Q: The target is a DNA-binding protein from Alphaproteobacteria.

Target sequence: MEISGKLARAARALVEWPRDHVARLAGIDMPMLADFEAGRADPGYDAKARLRLVLEQGGAVFLPEDGEQGAGVRLKFTARDVRAINRMEGEGGPVGSDDV

Starting binder sequence: SRELELALTALIKTNRYLNALRAEAREKGATPEARREIRRVRRRLDRMIRRLSRRHGVPESKLRRFLEAYDEASENLTLTADEPYRRAAAVLQQ

In silico complex, binder last:
Amino acid sequence: MEISGKLARAARALVEWPRDHVARLAGIDMPMLADFEAGRADPGYDAKARLRLVLEQGGAVFLPEDGEQGAGVRLKFTARDVRAINRMEGEGGPVGSDDV
Amino acid sequence: SRELELALTALIKTNRYLNALRAEAREKGATPEARREIRRVRRRLDRMIRRLSRRHGVPESKLRRFLEAYDEASENLTLTADEPYRRAAAVLQQ
Repeated sequence: MEISGKLARAARALVEWPRDHVARLAGIDMPMLADFEAGRADPGYDAKARLRLVLEQGGAVFLPEDGEQGAGVRLKFTARDVRAINRMEGEGGPVGSDDV
Repeated sequence: SRELELALTALIKTNRYLNALRAEAREKGATPEARREIRRVRRRLDRMIRRLSRRHGVPESKLRRFLEAYDEASENLTLTADEPYRRAAAVLQQ
């Protein structure tokens, strides 16, 4: 499935990742990702596929358009689960030195 | 189990970030700042692997093979997000 810039922006918001983080993970220049999200540019098929995969790894589930429903995106995990995942990532770091 | 799935997801996210840092350093040169960040994230990944291994009884080597399988599957851009995870999770089932 080929994602739109608007769906990518919505997915990024849902997974709570900053644009520069997503761009780095997907191997896309950050200005290109911003332009794509705004509808001003298209980074190409492979870049969009990498971006989709990155957002799916973060917990986004893309819902394809069908004859009755528009395209969309939802979270794979509950908000509670997302917080648990983020906490588990933090547990790998030094105790008492996190960025809080 | 659900707790295991969430932990594996966290492990995947950290490993993919480390991969991205390494790829950027290869392309643009490994500055001292980049090397420090790579070491920091690698150490975080190692601690996460140890913790997950102790908590769930999965050998660390299997968890590393899980991550390798996920990375390999992720190179196939035709796969859905669930497919790379399912392929990698099969490594844990042997």

Every structure and outcome here comes from computation, with no affinity actually measured.

Is E24W likely to make the binder stickier toward the target?

A: No, likely far less sticky. E24, on the binder's first helix, forms a salt bridge with target R24. Tryptophan is bulky and uncharged, and the mutant has no reliably predicted pose. Losing the charge pair may be part of the reason.

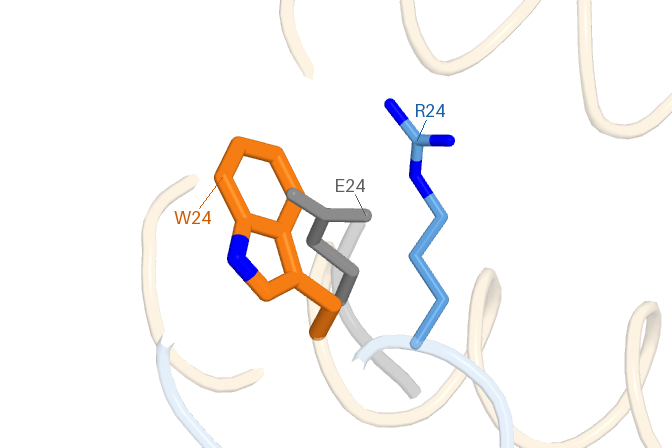
E24W beside target R24, with the old side chain in gray, the new one in orange and target residues in blue. Here and below, any dashes link polar atoms that lie close in one sampled model; only those that persist from model to model count as bonds in the text.

Q: Would Y70S help or hurt the interaction?

A: It is predicted to hurt badly. Y70, on the binder's third helix, lies against target Q57 and hydrogen-bonds to it. Serine keeps a hydroxyl but probably lacks the reach, and the model no longer settles on a complex.

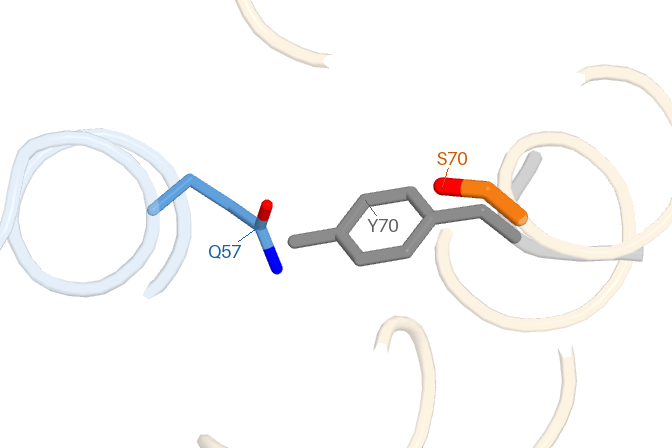
Y70S with target Q57.

Q: Is the mutant with L6S, T14S and L79M an upgrade or a downgrade?

A: A steep predicted downgrade, with no dependable pose. Binder L6 nestles among target F77, D81, I85 and M88, whereas T14 and L79 only graze the target. Putting a small polar serine on that mostly greasy patch is the natural suspect, though the mutations aren't tested separately.

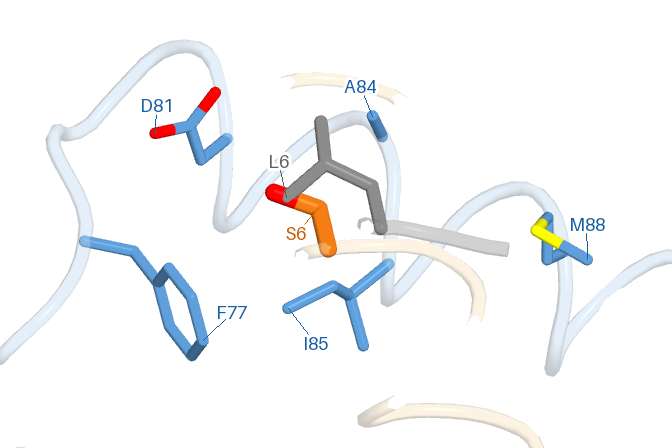
L6S with target F77, D81, A84, I85 and M88.

Q: Is L77K an upgrade?

A: No, a predicted downgrade. L77, in a binder loop, rests on target A49 and R50, and its backbone hydrogen-bonds to target R52. Lysine keeps only the R50 contact. A positive charge plausibly sits poorly near those arginines.

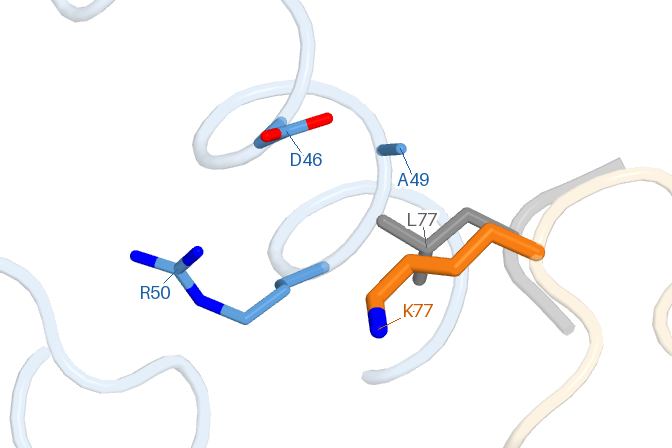
L77K with target D46, A49 and R50.

Q: Is binding lost with L52F?

A: No, the prediction is a large gain. L52, on the binder's second helix, has no lasting contact with the target, but phenylalanine reaches target M88 and E91, apparently filling unused space. Binder R55 also gains a salt bridge to E91, and binder R16 meets target Q57. Although binder K13 and L77 lose hydrogen bonds, this mutant replaces the starting design as the incumbent.

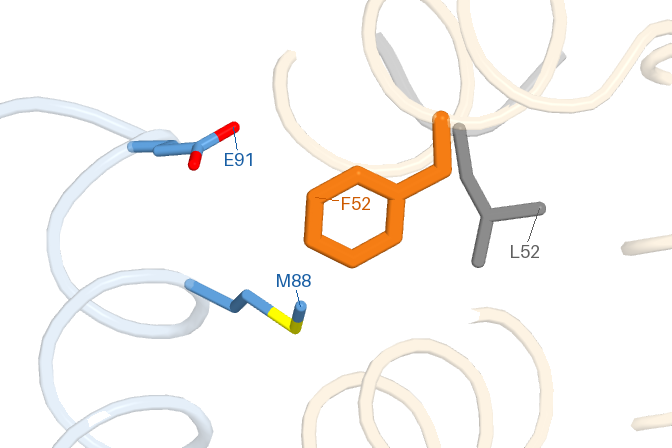
L52F with target M88 and E91.

Q: Are K13R and R16I together likely to make the binder stickier?

A: Yes, likely stickier. Both sit on the first helix. Binder K13 touches target W17 and forms a salt bridge with target E89. Arginine still touches both, adds target G58 and I85, and hydrogen-bonds to the backbone of Q57 and G58, a job suited to its broad guanidinium group. Binder I16 keeps the Q57 contact and adds hydrophobic packing on target L25. Either mutation could be responsible, and both join the incumbent.

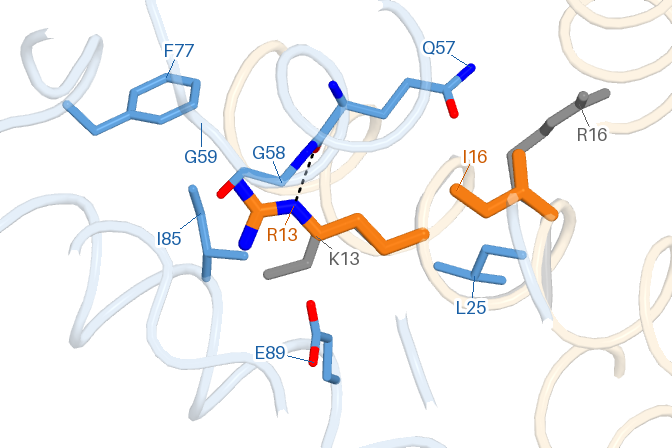
K13R and R16I with target L25, Q57, G58, G59, F77, I85 and E89.

Q: Would E3A, R13Y and E24D help or hurt?

A: They hurt considerably in the prediction. Binder Y13 keeps the hydrogen bond to the target's G58 backbone, but loses the one to Q57 and the contact with target W17. Binder D24 still pairs with target R24, and position 3 skims target M88 either way. That points toward the lost arginine, without isolating it.

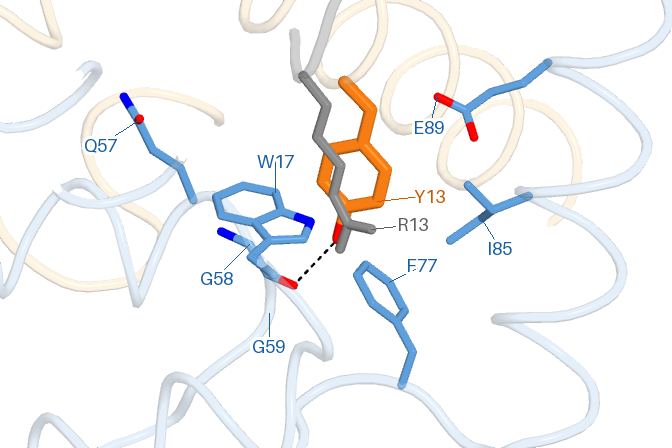
R13Y with target W17, Q57, G58, G59, F77, I85 and E89.

Q: Is R86A an upgrade or a downgrade?

A: Neither; a predicted sideways move. Position 86, on the binder's fourth helix, makes no persistent target contact as arginine or alanine. The incumbent stays.

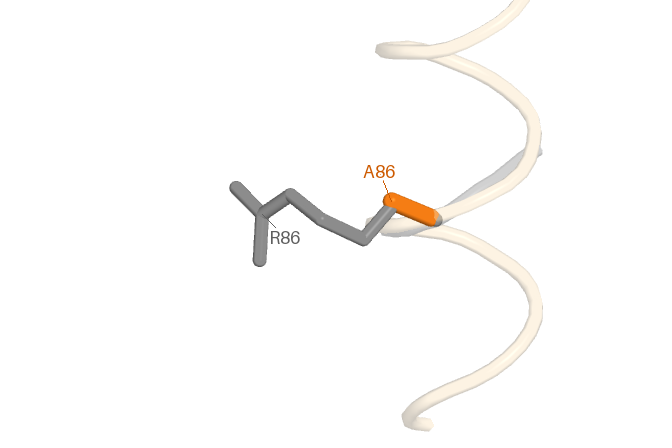
R86A, with no target residue near enough to draw.

Q: Is the combination of R13A, R44Y and Y70D an upgrade?

A: No, a large predicted downgrade, leaving the pose uncertain. Alanine cannot supply binder R13's side-chain hydrogen bonds. Tyrosine replaces binder R44, which bonds to the target's E89 backbone and rests on G92. Aspartate removes the binder ring that lies against target Q57. Any of these losses could matter.

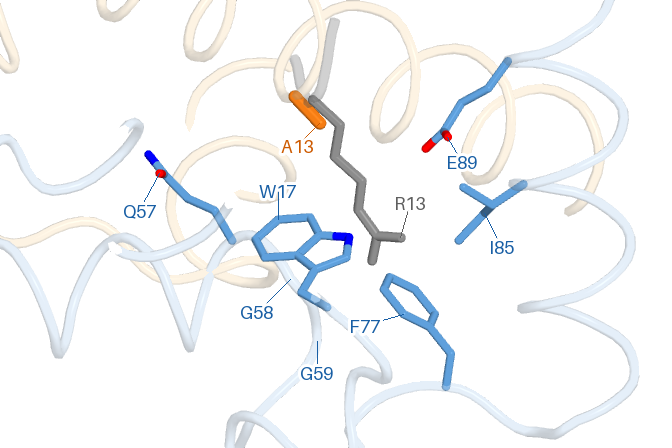
R13A, overlaid on the earlier design's pose, with target W17, Q57, G58, G59, F77, I85 and E89.

Q: Is binding lost with I16M and Y17R?

A: Yes, predicted binding declines sharply. Binder M16 keeps isoleucine's contacts and adds target V54. Binder Y17, however, lies across target H21, R24 and L25, while arginine merely brushes L25 and G96. Trading that ring for a positive charge near target R24 seems the likelier cause, though the two mutations come together.

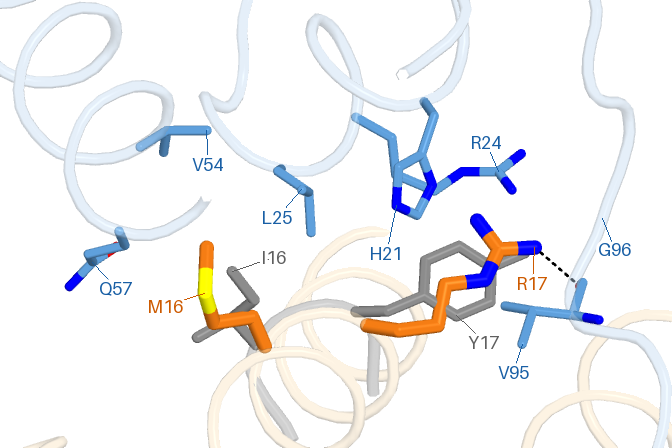
Y17R and I16M with target H21, R24, L25, V54, Q57, V95 and G96.

Q: Are R43Y, P84V and R86A likely to make the binder stickier?

A: Yes, likely stickier, though the contacts explain little. On the second helix, position 43 loses a faint touch on target G92. On the fourth, V84 just reaches target L53 and A86 stays clear. Elsewhere, binder E5 regains a salt bridge with target K76. R86A alone changes little, which suggests the other mutations or the combination matter. All three enter the incumbent.

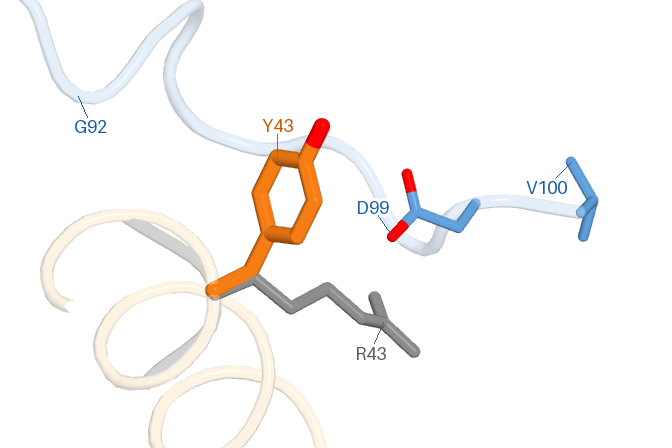
R43Y with target G92, D99 and V100.

Q: Would R36H, R40M and M48V help or hurt?

A: Hurt, according to the model. All lie on the second helix. Position 36 stays off the target, and M40 picks up target V95. But where binder M48 presses against target E89 and G92, the shorter valine hardly reaches them, and binder F52 loses target M88. Looser packing here may explain the decline, though M48V isn't tested alone.

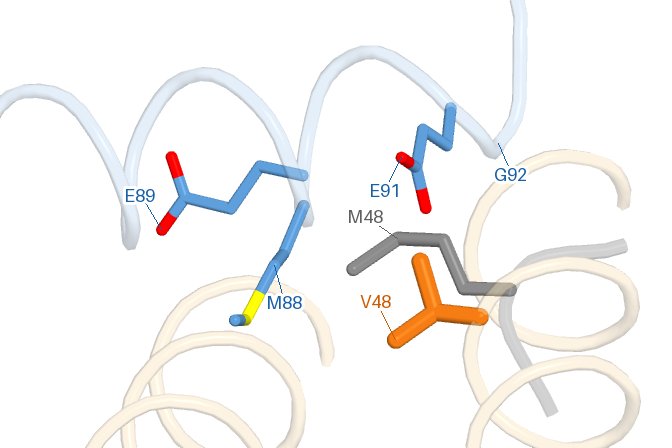
M48V with target M88, E89, E91 and G92.

Q: Is R40I an upgrade or a downgrade?

A: Neither; predicted binding is about level. Neither side chain holds a contact with the target, and binder Y17 simply trades packing on target R24 for a hydrogen bond to it. The mutation isn't kept.

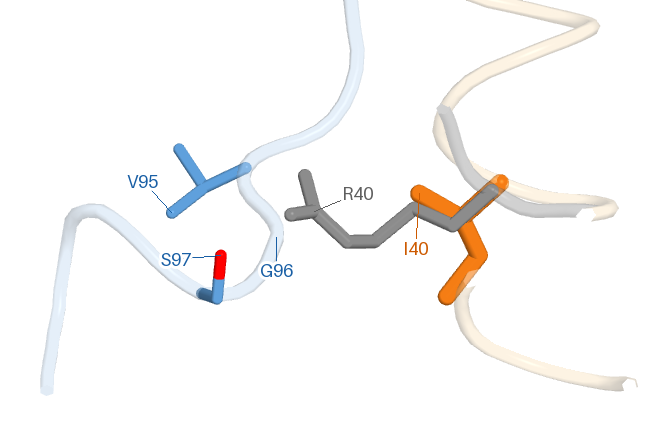
R40I with target V95, G96 and S97.

Q: Is the mutant with E3D, A20N and D82F an upgrade?

A: No, a major predicted downgrade. Position 3 remains marginal. Binder A20 fits against target R24 and L25, while asparagine keeps only L25. Phenylalanine at 82, on the fourth helix, gives up the salt bridge to target K76. Binder R13 also loses target W17 and its bond to the Q57 backbone, so the damage looks widespread and can't be pinned on one mutation.

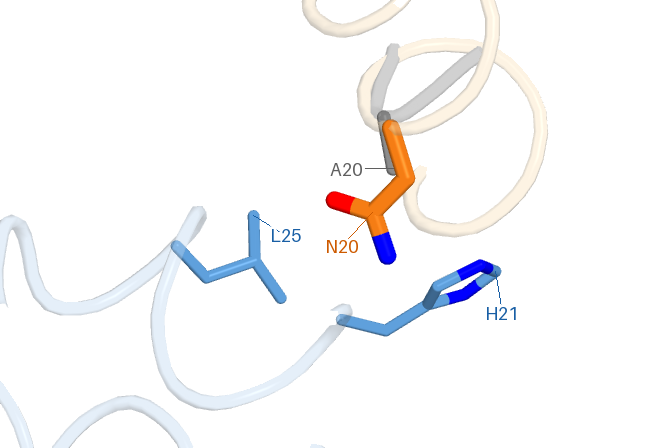
A20N, with the old binder overlaid on the new pose, beside target H21 and L25.

Q: Is binding lost with L21A and R40F?

A: No, it's predicted to be preserved. Shortening binder L21 leaves only a light touch on target R24, and F40 just grazes target V95. Binder Y17 gains a hydrogen bond to R24 and binder E37 a salt bridge to it, perhaps compensating. The incumbent is unchanged.

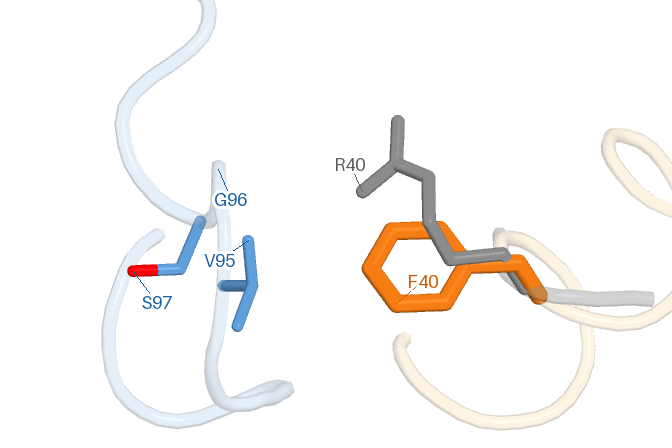
R40F with target V95, G96 and S97.

Q: Are Y17W, F52A and V84Y likely to make the binder stickier?

A: No, likely less sticky. The binder's new W17 keeps target H21 and reaches V95, but leaves R24 and L25. Alanine at 52 gives up target M88 and E91. Binder Y84 settles against target L53, apparently too little to compensate. The earlier gain from L52F makes F52A a suspect, but the tryptophan may contribute.

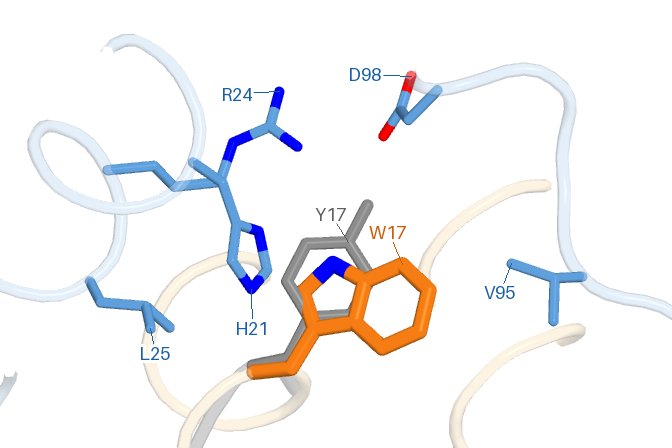
Y17W with target H21, R24, L25, V95 and D98.

Q: Would D82N help or hurt?

A: Neither, really, in the prediction. The salt bridge to target K76 becomes a hydrogen bond, suggesting that a polar partner suffices here without the charge. The incumbent keeps D82.

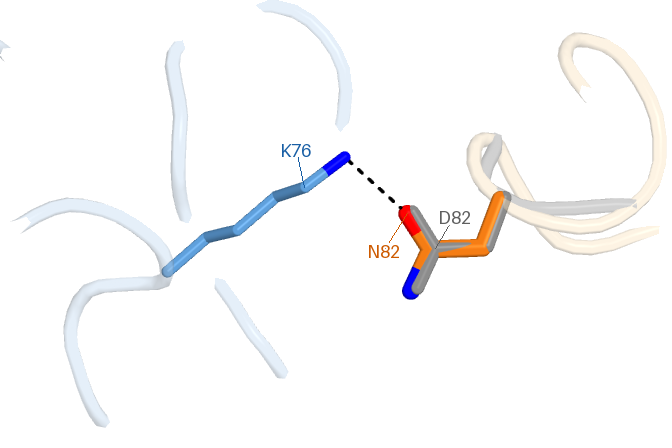
D82N with target K76.

Q: Is A20L an upgrade or a downgrade?

A: A predicted downgrade. Leucine touches target R24 and L25 just as alanine does, but farther along the first helix, binder R13 loses its contacts with target W17 and E89, including a salt bridge. The extra bulk may nudge the helix out of place.

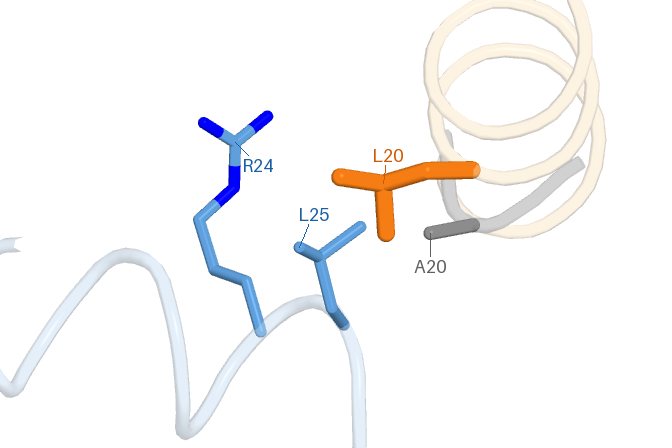
A20L with target R24 and L25.

Q: Is L79H an upgrade?

A: No, more of a predicted sidegrade. This binder loop residue hydrogen-bonds to target R52 through its backbone, which histidine does equally well. The incumbent keeps L79.

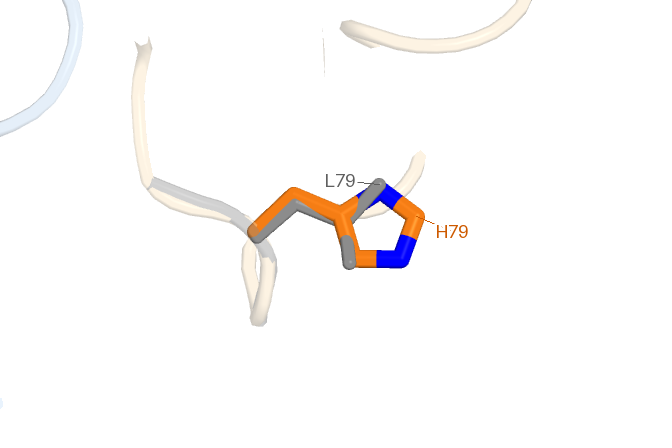
L79H, with no target residue close enough to show.

Q: Which design comes out best overall?

A: The incumbent carrying K13R, R16I, R43Y, L52F, P84V and R86A. It has a confidently modelled interface and is predicted to bind far better than the starting design.

Final binder sequence: SRELELALTALIRTNIYLNALRAEAREKGATPEARREIRRVRYRLDRMIRRFSRRHGVPESKLRRFLEAYDEASENLTLTADEVYARAAAVLQQ

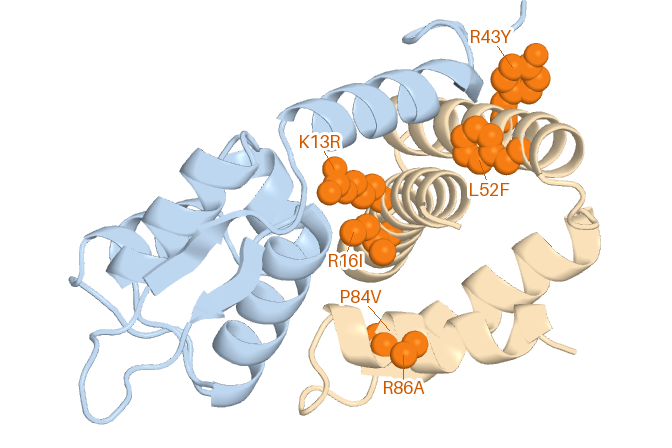
The final complex, with the target in pale blue, the binder in pale orange and side chains that differ from the start as orange spheres.

Q: What does this target want from a binder?

A: The predictions favor a closely fitted first helix: hydrophobic L6 on target F77, I85 and M88, and R13 reaching target E89 and the backbone of Q57 and G58. Farther along, they favor binder I16, an aromatic Y17 and a small A20 around target L25, with acidic E24 facing target R24. Several of these preferences rest on mutations made in groups.

On the second helix, the clearest predicted gain is aromatic F52 against target M88 and E91, and the long M48 nearby seems worth keeping. Elsewhere, the predictions favor binder Y70 against target Q57, hydrophobic L77 on target A49 and R50, and an acidic or neutral polar residue at 82 for target K76. Binder positions 40, 79 and 86 tolerate the substitutions tried alone.

They argue against bulk at binder position 20, tryptophan at 24, short side chains at 70 and lysine at 77. Less certainly, they also disfavor shrinking positions 6, 13, 48 or 52, or putting a positive charge at 17.